Interviewer: What surface of the target does this binder cover?

Designer: The target is the hydrogenase nickel incorporation protein HypA from Actinomycetota. The binder, a 91-residue minibinder, lies along its C-terminal strand and the long loop leading into it, and also reaches its N-terminal helix. All structures and outcomes here are computed rather than measured, with each effect resting on how a structure prediction model scores the interface.

Interviewer: The target sequence is: MHEAHTASDLVRTAGVVALDEGAERVVSLTVRVGSLSHIDPESLRHQIEWHAKGTVVEGARVEVETGPPFSVDEPDRHASEVVLVSVDVGS

The starting binder is: RKVEYEYVYFNYGLDPEEEETDDTLIQIFRIDIKDFDEDEIEDAMDIMEEIKDLAREHYEKKGYKDIDITIELDDGDVEITIEVDLEDINQ

Predicted starting complex, target first:
Amino acid sequence: MHEAHTASDLVRTAGVVALDEGAERVVSLTVRVGSLSHIDPESLRHQIEWHAKGTVVEGARVEVETGPPFSVDEPDRHASEVVLVSVDVGS
Amino acid sequence: RKVEYEYVYFNYGLDPEEEETDDTLIQIFRIDIKDFDEDEIEDAMDIMEEIKDLAREHYEKKGYKDIDITIELDDGDVEITIEVDLEDINQ
């Protein structure tokens, strides 16, 4: 659902990273999904692959990590977010 | 070449606030929704409902009996307030 909107934004940002680095493509990207985001990691991965078609992100390896469980004692400020952690770029 | 980031996507960041007196604990979590569309606001409300369930479970597990949780949608914020009577406890 909102995975598609999220995936579109992630692909666009990864593409901008490649351009800023002077690279021709994205080799891989790592995304972390907050435990409260209600985003299914496998669904997000498929949506990223779908939106990557025709861009410099096409064919990139997508790694999706899950953030720590939410606790009111030690609240993770990213618990409700999706974070782009790293992008590998190449020629 | 790997480029590391900490890009926060989907502005669901939680801003925690806590105040404790001798007999009352108040925790507040806010999500900035100023630029959200209706679907994103619905997601933020769902996150707040999950926090409500987790907070109630957490404090009940510690033995507290009087836990008042309110979710308010404001112009620019959704806010959850958790109020715990620290004197009303089983142990």

The first step is E to D at position 6 of the binder. What happens?

Designer: Binder E6, in the second strand, only grazes target L84. Predicted binding is essentially unchanged, so the start remains the running best. D6 makes no lasting contact, which suggests the length of this acid matters little.

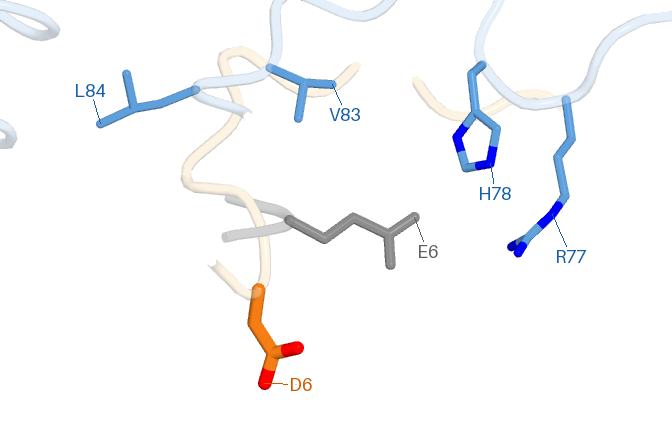
E to D at position 6 near target V83 and L84, with the old side chain gray, the new one orange and target residues blue. Throughout, dashed lines are the polar contacts of just the one model drawn; a bond that most other predictions lack is treated as absent in the text.

Interviewer: And D to S at position 46?

Designer: Binder D46, on the first helix, brushes target H38. The mutant scores level with the running best and is set aside. Serine's contact with H38 is just as faint, so the position looks peripheral.

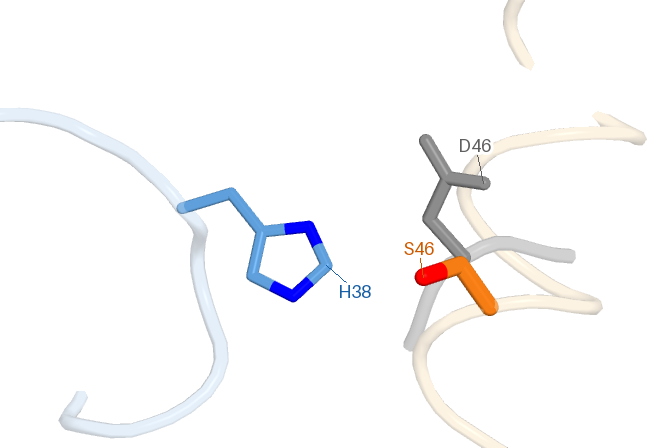
D to S at position 46, beside target H38.

Interviewer: What about F to L at position 29 with H to E at position 58?

Designer: Binder F29, in the fourth strand, rests on target F70 and P75, while H58, on the binder's helix, touches target V72 and hydrogen bonds to D73. The pair scores above the start and becomes the running best. L29 keeps the same partners. E58 sits against target S71 and V72, hydrogen bonding to S71 and the V72 backbone. Those bonds may outweigh the like charge of nearby D73, though neither mutation is tested alone.

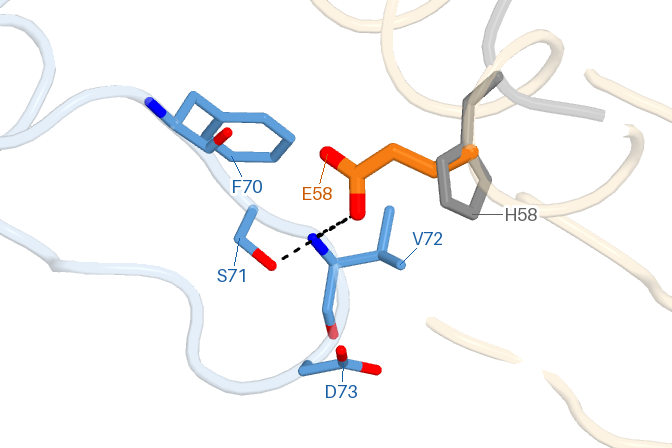
H to E at position 58, with target F70, S71, V72 and D73.

Interviewer: Next is Y to V at position 9.

Designer: Binder Y9, in a loop, skims target D9, L10, T13, V82 and L84. Predicted binding holds steady, and tyrosine stays. Valine settles against target D9 and L10 and pairs its backbone with V82, but binder L14 and L29 lose contacts with the target's long loop. The gains and losses may cancel.

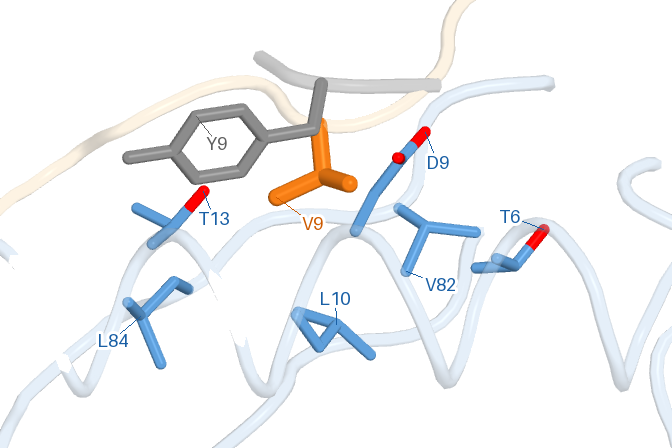
Y to V at position 9, among target D9, L10, T13, V82 and L84.

Interviewer: How do D to N at position 43 and L to F at position 54 fare?

Designer: Both are on the binder's helix, where D43 hydrogen bonds to target H2 and L54 leans on target F70. Predicted binding is reduced, and both are dropped. N43 lacks that bond, and although F54 reaches target L36 as well as F70, binder E58 loses its bond to target S71. The missing acid or the bulkier ring could be responsible.

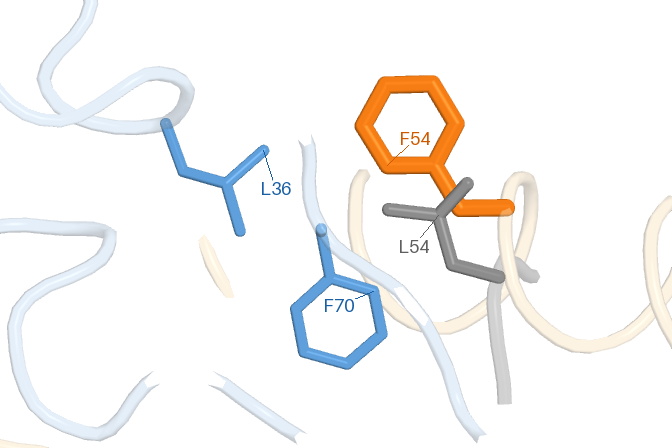
L to F at position 54, with target L36 and F70.

Interviewer: Now Y to A at position 9, Y to N at position 12, L to M at position 54 and E to N at position 58?

Designer: Binder Y9 has its light contacts, the Y12 backbone bonds to target S80, L54 meets target F70, and E58 holds target S71 and V72. The combination scores about the same as the running best and is not kept. A9 pairs with the target V82 backbone, N12 bonds to target L36 and S80, M54 spans target L36 and F70, and N58 switches to target D73. Losses at binder L14, L29 and E50 may offset these additions.

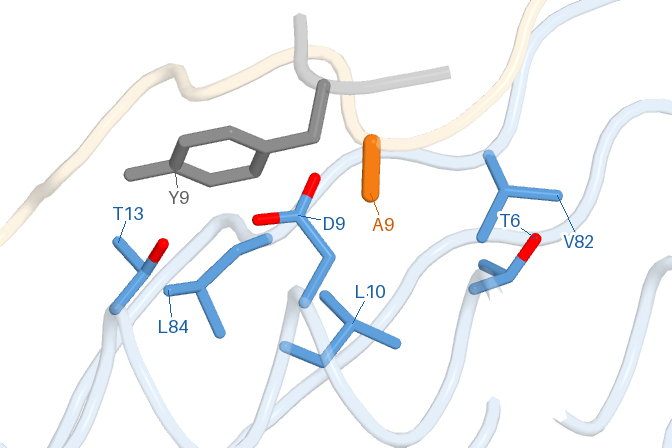
Y to A at position 9, near target D9, L10 and V82.

Interviewer: What of L to Y at position 14 with D to P at position 39?

Designer: Binder L14, in a loop, shares a backbone hydrogen bond with target R77, and D39, on the binder's helix, has no stable partner. Predicted binding is about the same, so neither is adopted. Y14 lies against target F70, D76, R77 and S80 and bonds to the D76 backbone, apparently an even trade for the R77 bond. P39 stays off the interface.

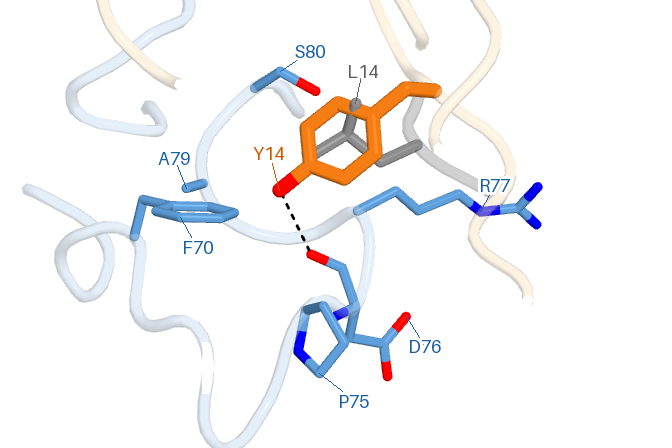
L to Y at position 14, with target F70, D76, R77 and S80.

Interviewer: And R to G at position 1?

Designer: Binder R1 forms a salt bridge with target E21, touches V89 and bonds through its backbone to D88 and V89. The mutant scores on a par with the running best, and arginine stays. Glycine preserves the backbone pairing with V89, so the side chain seems dispensable.

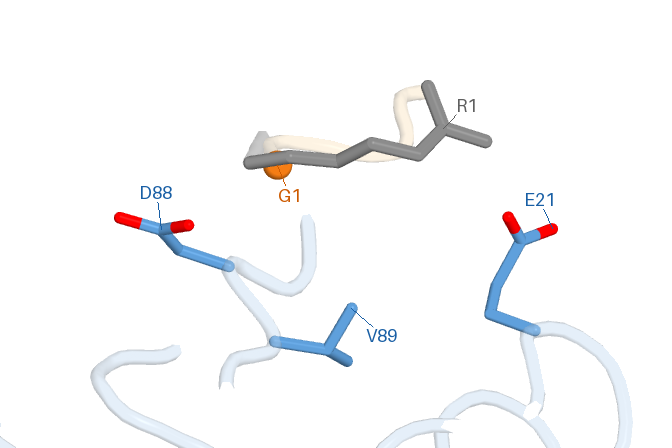
R to G at position 1, near target E21, D88 and V89.

Interviewer: What follows from L to M at position 14 and E to F at position 50?

Designer: Binder L14 has its backbone bond to target R77, while E50, on the helix, touches target L36 and hydrogen bonds to H38. This step scores below the running best and is discarded. M14 makes only glancing contacts, F50 meets L36 and H38 without the hydrogen bond, and binder E58 lets go of target S71. Losing polar contacts is a plausible cause, but either mutation could be to blame.

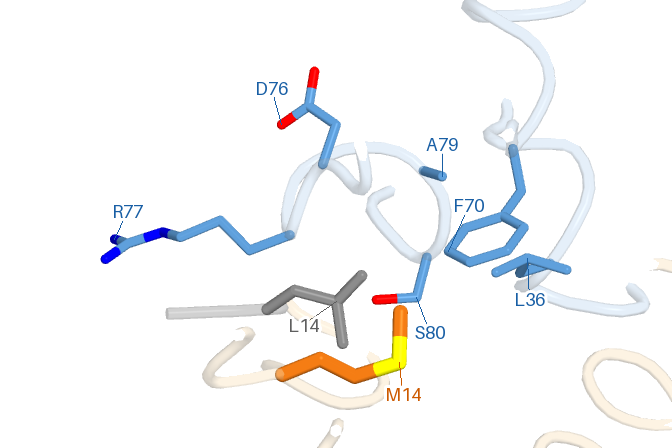
L to M at position 14, with target L36, D76, R77 and S80.

Interviewer: How about Y to F at position 7?

Designer: Binder Y7, in the second strand, pairs its backbone with target L84. There is no real change in predicted binding, and tyrosine is retained. F7 only brushes L84, and the hydroxyl appears to contribute little.

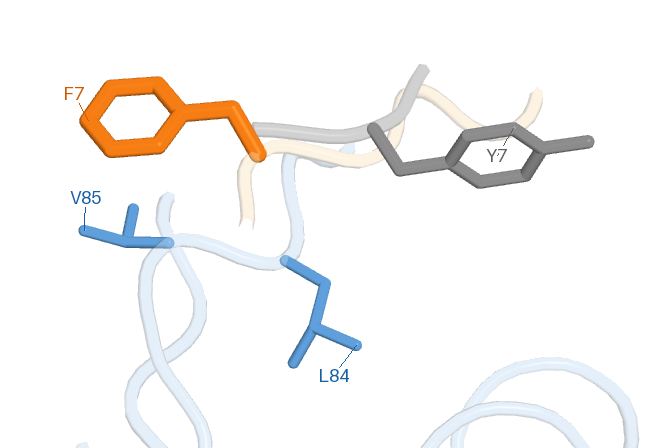
Y to F at position 7, beside target L84 and V85.

Interviewer: And G to T at position 13?

Designer: Binder G13, in a loop, lightly touches target R77, S80 and E81. The design scores level with the running best, so glycine stays. Threonine merely grazes R77, apparently finding nothing new to hold.

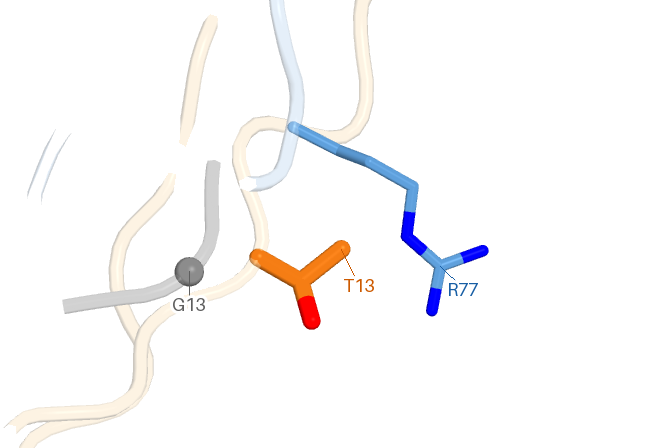
G to T at position 13 near target R77, with the old binder laid onto the new pose.

Interviewer: What about Y to R at position 12 with G to E at position 13?

Designer: Binder Y12 bonds through its backbone to target S80, and G13 has those same faint contacts. Predicted binding is improved, making this the running best. R12 hydrogen bonds with target S80 and E81, while E13 forms a salt bridge with target R77 and a backbone bond to E81. Binder D15 also bridges to R77, and P16 rests against it. Surrounding that positive charge with acids probably helps, though the two mutations cannot be separated.

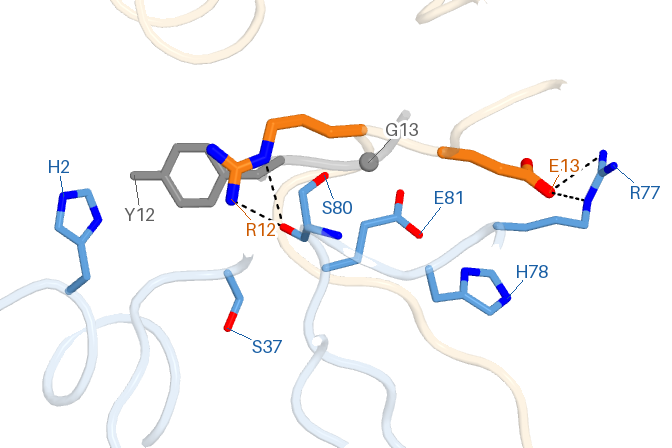
Y to R at position 12 and G to E at position 13, with target R77, H78, S80 and E81.

Interviewer: Next comes V to A at position 8.

Designer: Binder V8, in the second strand, lies against target E81. Alanine scores above the running best and is carried forward. It still touches E81, and the backbone of binder N11 now bonds to that residue too. The smaller side chain may give the neighboring loop room to settle.

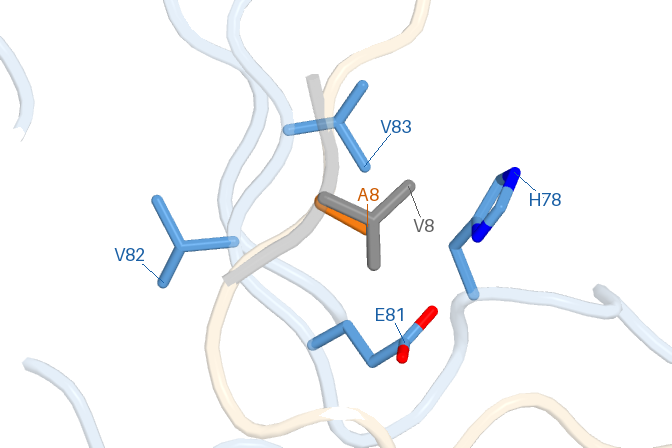
V to A at position 8, near target H78, E81, V82 and V83.

Interviewer: And A to R at position 8 with E to G at position 13?

Designer: Binder A8 touches target E81, while E13 lies against target R77 and H78 and makes the R77 salt bridge. Predicted binding is greatly reduced, and the running best stands. R8 gains a salt bridge to E81, but G13 keeps only its backbone bond to E81, and binder F10 and N11 lose contacts. Bulk at position 8, loss of the acid at 13, or both could explain the fall.

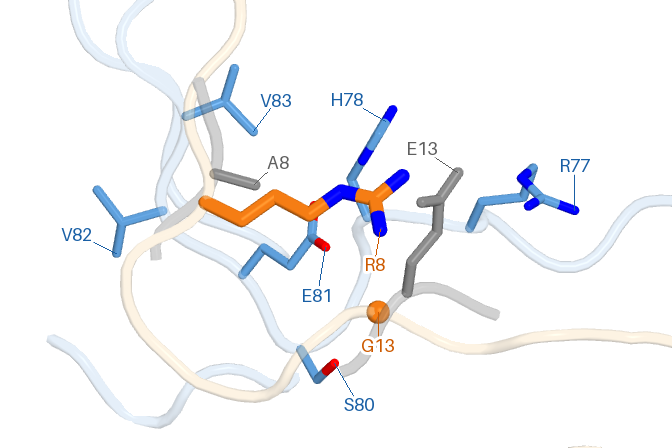
A to R at position 8 and E to G at position 13, with target R77, H78 and E81.

Interviewer: What happens with E to D at position 6, Y to N at position 7, Y to V at position 9 and I to V at position 47?

Designer: Binder E6 skims target H78, V83 and L84, and Y7 pairs with the L84 backbone. By now Y9 contacts target T6, D9, L10, T13 and V82, while I47, on the helix, touches target L36 and S80. The set scores above the running best and replaces it. D6 makes backbone bonds with target L84 and V85, N7 and V9 keep their backbone pairing, and V47 touches only S80. Better strand pairing may be the reason. The mutations at 6 and 9 were each neutral in earlier designs, so the gain may depend on the other two or on context.

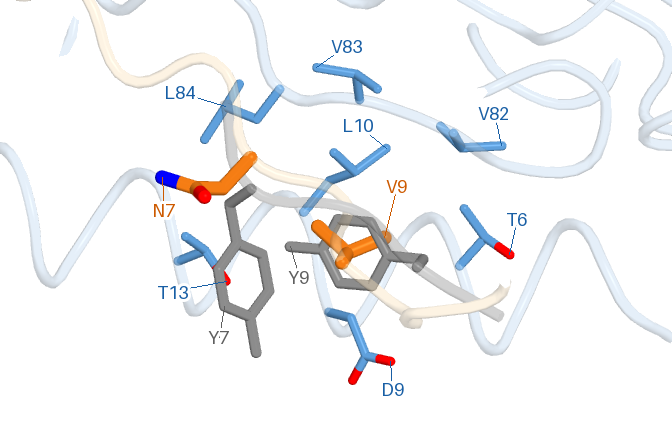
Y to V at position 9 and Y to N at position 7, with target D9, L10, V82 and L84.

Interviewer: How does K to R at position 2 do?

Designer: Binder K2, in the first strand, lies across target S86 and D88. Predicted binding is effectively unchanged, so lysine remains. Arginine adds a salt bridge to D88, but exchanging one positive side chain for another seems to add little.

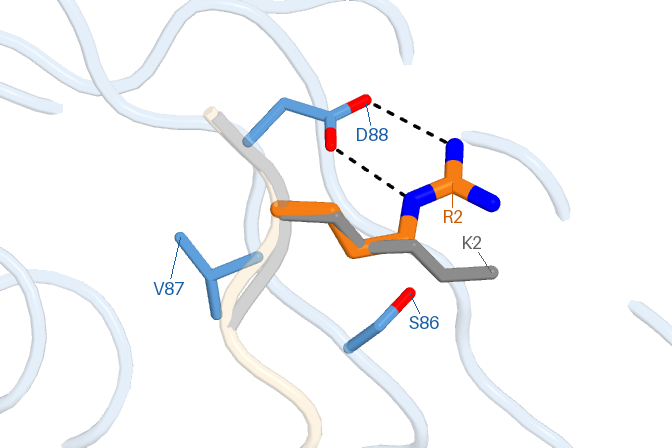
K to R at position 2, beside target S86, V87 and D88.

Interviewer: And F to I at position 10 with D to N at position 32?

Designer: Binder F10, in a loop, now only grazes target E81, and D32, in the fourth strand, has no lasting contact. The pair scores below the running best and is dropped. I10 nestles against target T6 and V82 and pairs with the V82 backbone, while N32 stays off the interface. These contacts do not explain the decline.

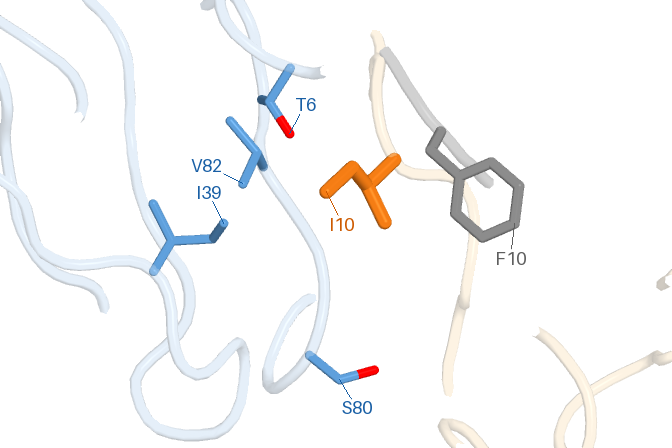
F to I at position 10, with target T6, I39, S80 and V82.

Interviewer: What about K to R at position 2 together with N to P at position 11?

Designer: Binder K2 rests on target S86 and D88, and N11, in the loop, brushes target E81. The result scores about even with the running best, and neither is kept. R2 again bridges to D88, while P11 is as loosely engaged as asparagine, suggesting the loop tolerates proline here.

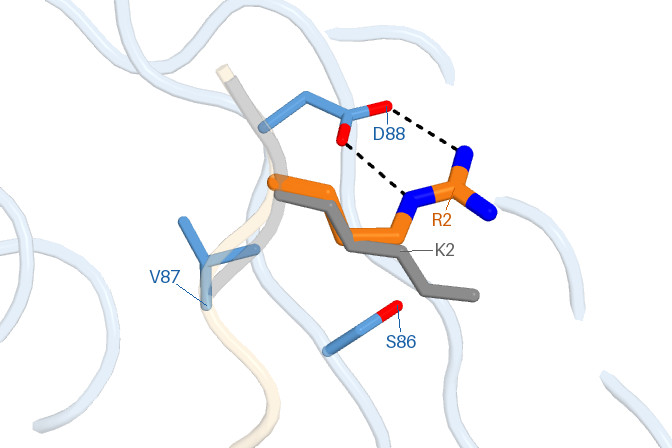
K to R at position 2, with target S86, V87 and D88.

Interviewer: Which design is best overall?

Designer: The one carrying D6, N7, A8, V9, R12, E13, L29, V47 and E58. It scores far above the start, and its interface is predicted with confidence.

Its sequence is: RKVEYDNAVFNRELDPEEEETDDTLIQILRIDIKDFDEDEIEDAMDVMEEIKDLAREEYEKKGYKDIDITIELDDGDVEITIEVDLEDINQ

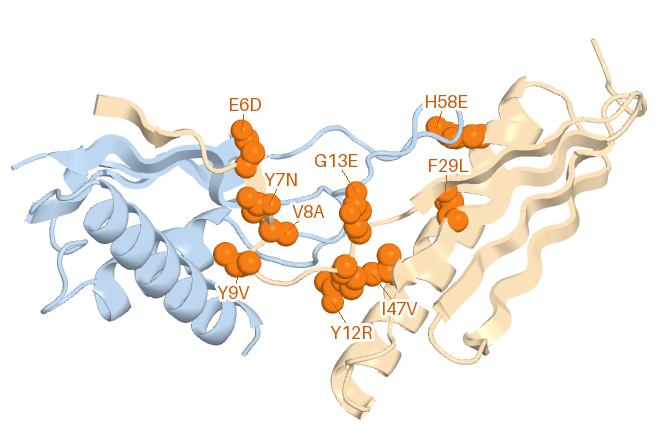
The whole final complex, with the target pale blue, the binder pale orange and side chains that differ from the start as orange spheres.

Interviewer: So what does this target want from a binder?

Designer: The predictions favor an extended segment, binder positions 1 to 9, that pairs its backbone with the target strand from V82 to V89. Binder V3, Y5 and V9 lay hydrophobic surface against the target's helix. Position 8 favors a small side chain, alanine there being the only mutation that improves predicted binding alone.

In the following stretch, the favored design places acids at binder positions 13 and 15 around target R77, with R12 hydrogen bonding to target S80. Aliphatic residues at binder positions 29, 51 and 54 cover target F70 and L36. Polar contacts border that patch: binder E50 with target H38, E58 with the target V72 backbone, and K62 with target D73.

The predictions argue most strongly against arginine at 8 combined with glycine at 13. They also disfavor the designs with phenylalanine at 50 or 54, or isoleucine at 10, although each carries a second mutation. An added salt bridge is no guarantee of better predicted binding, as arginine at position 2 shows.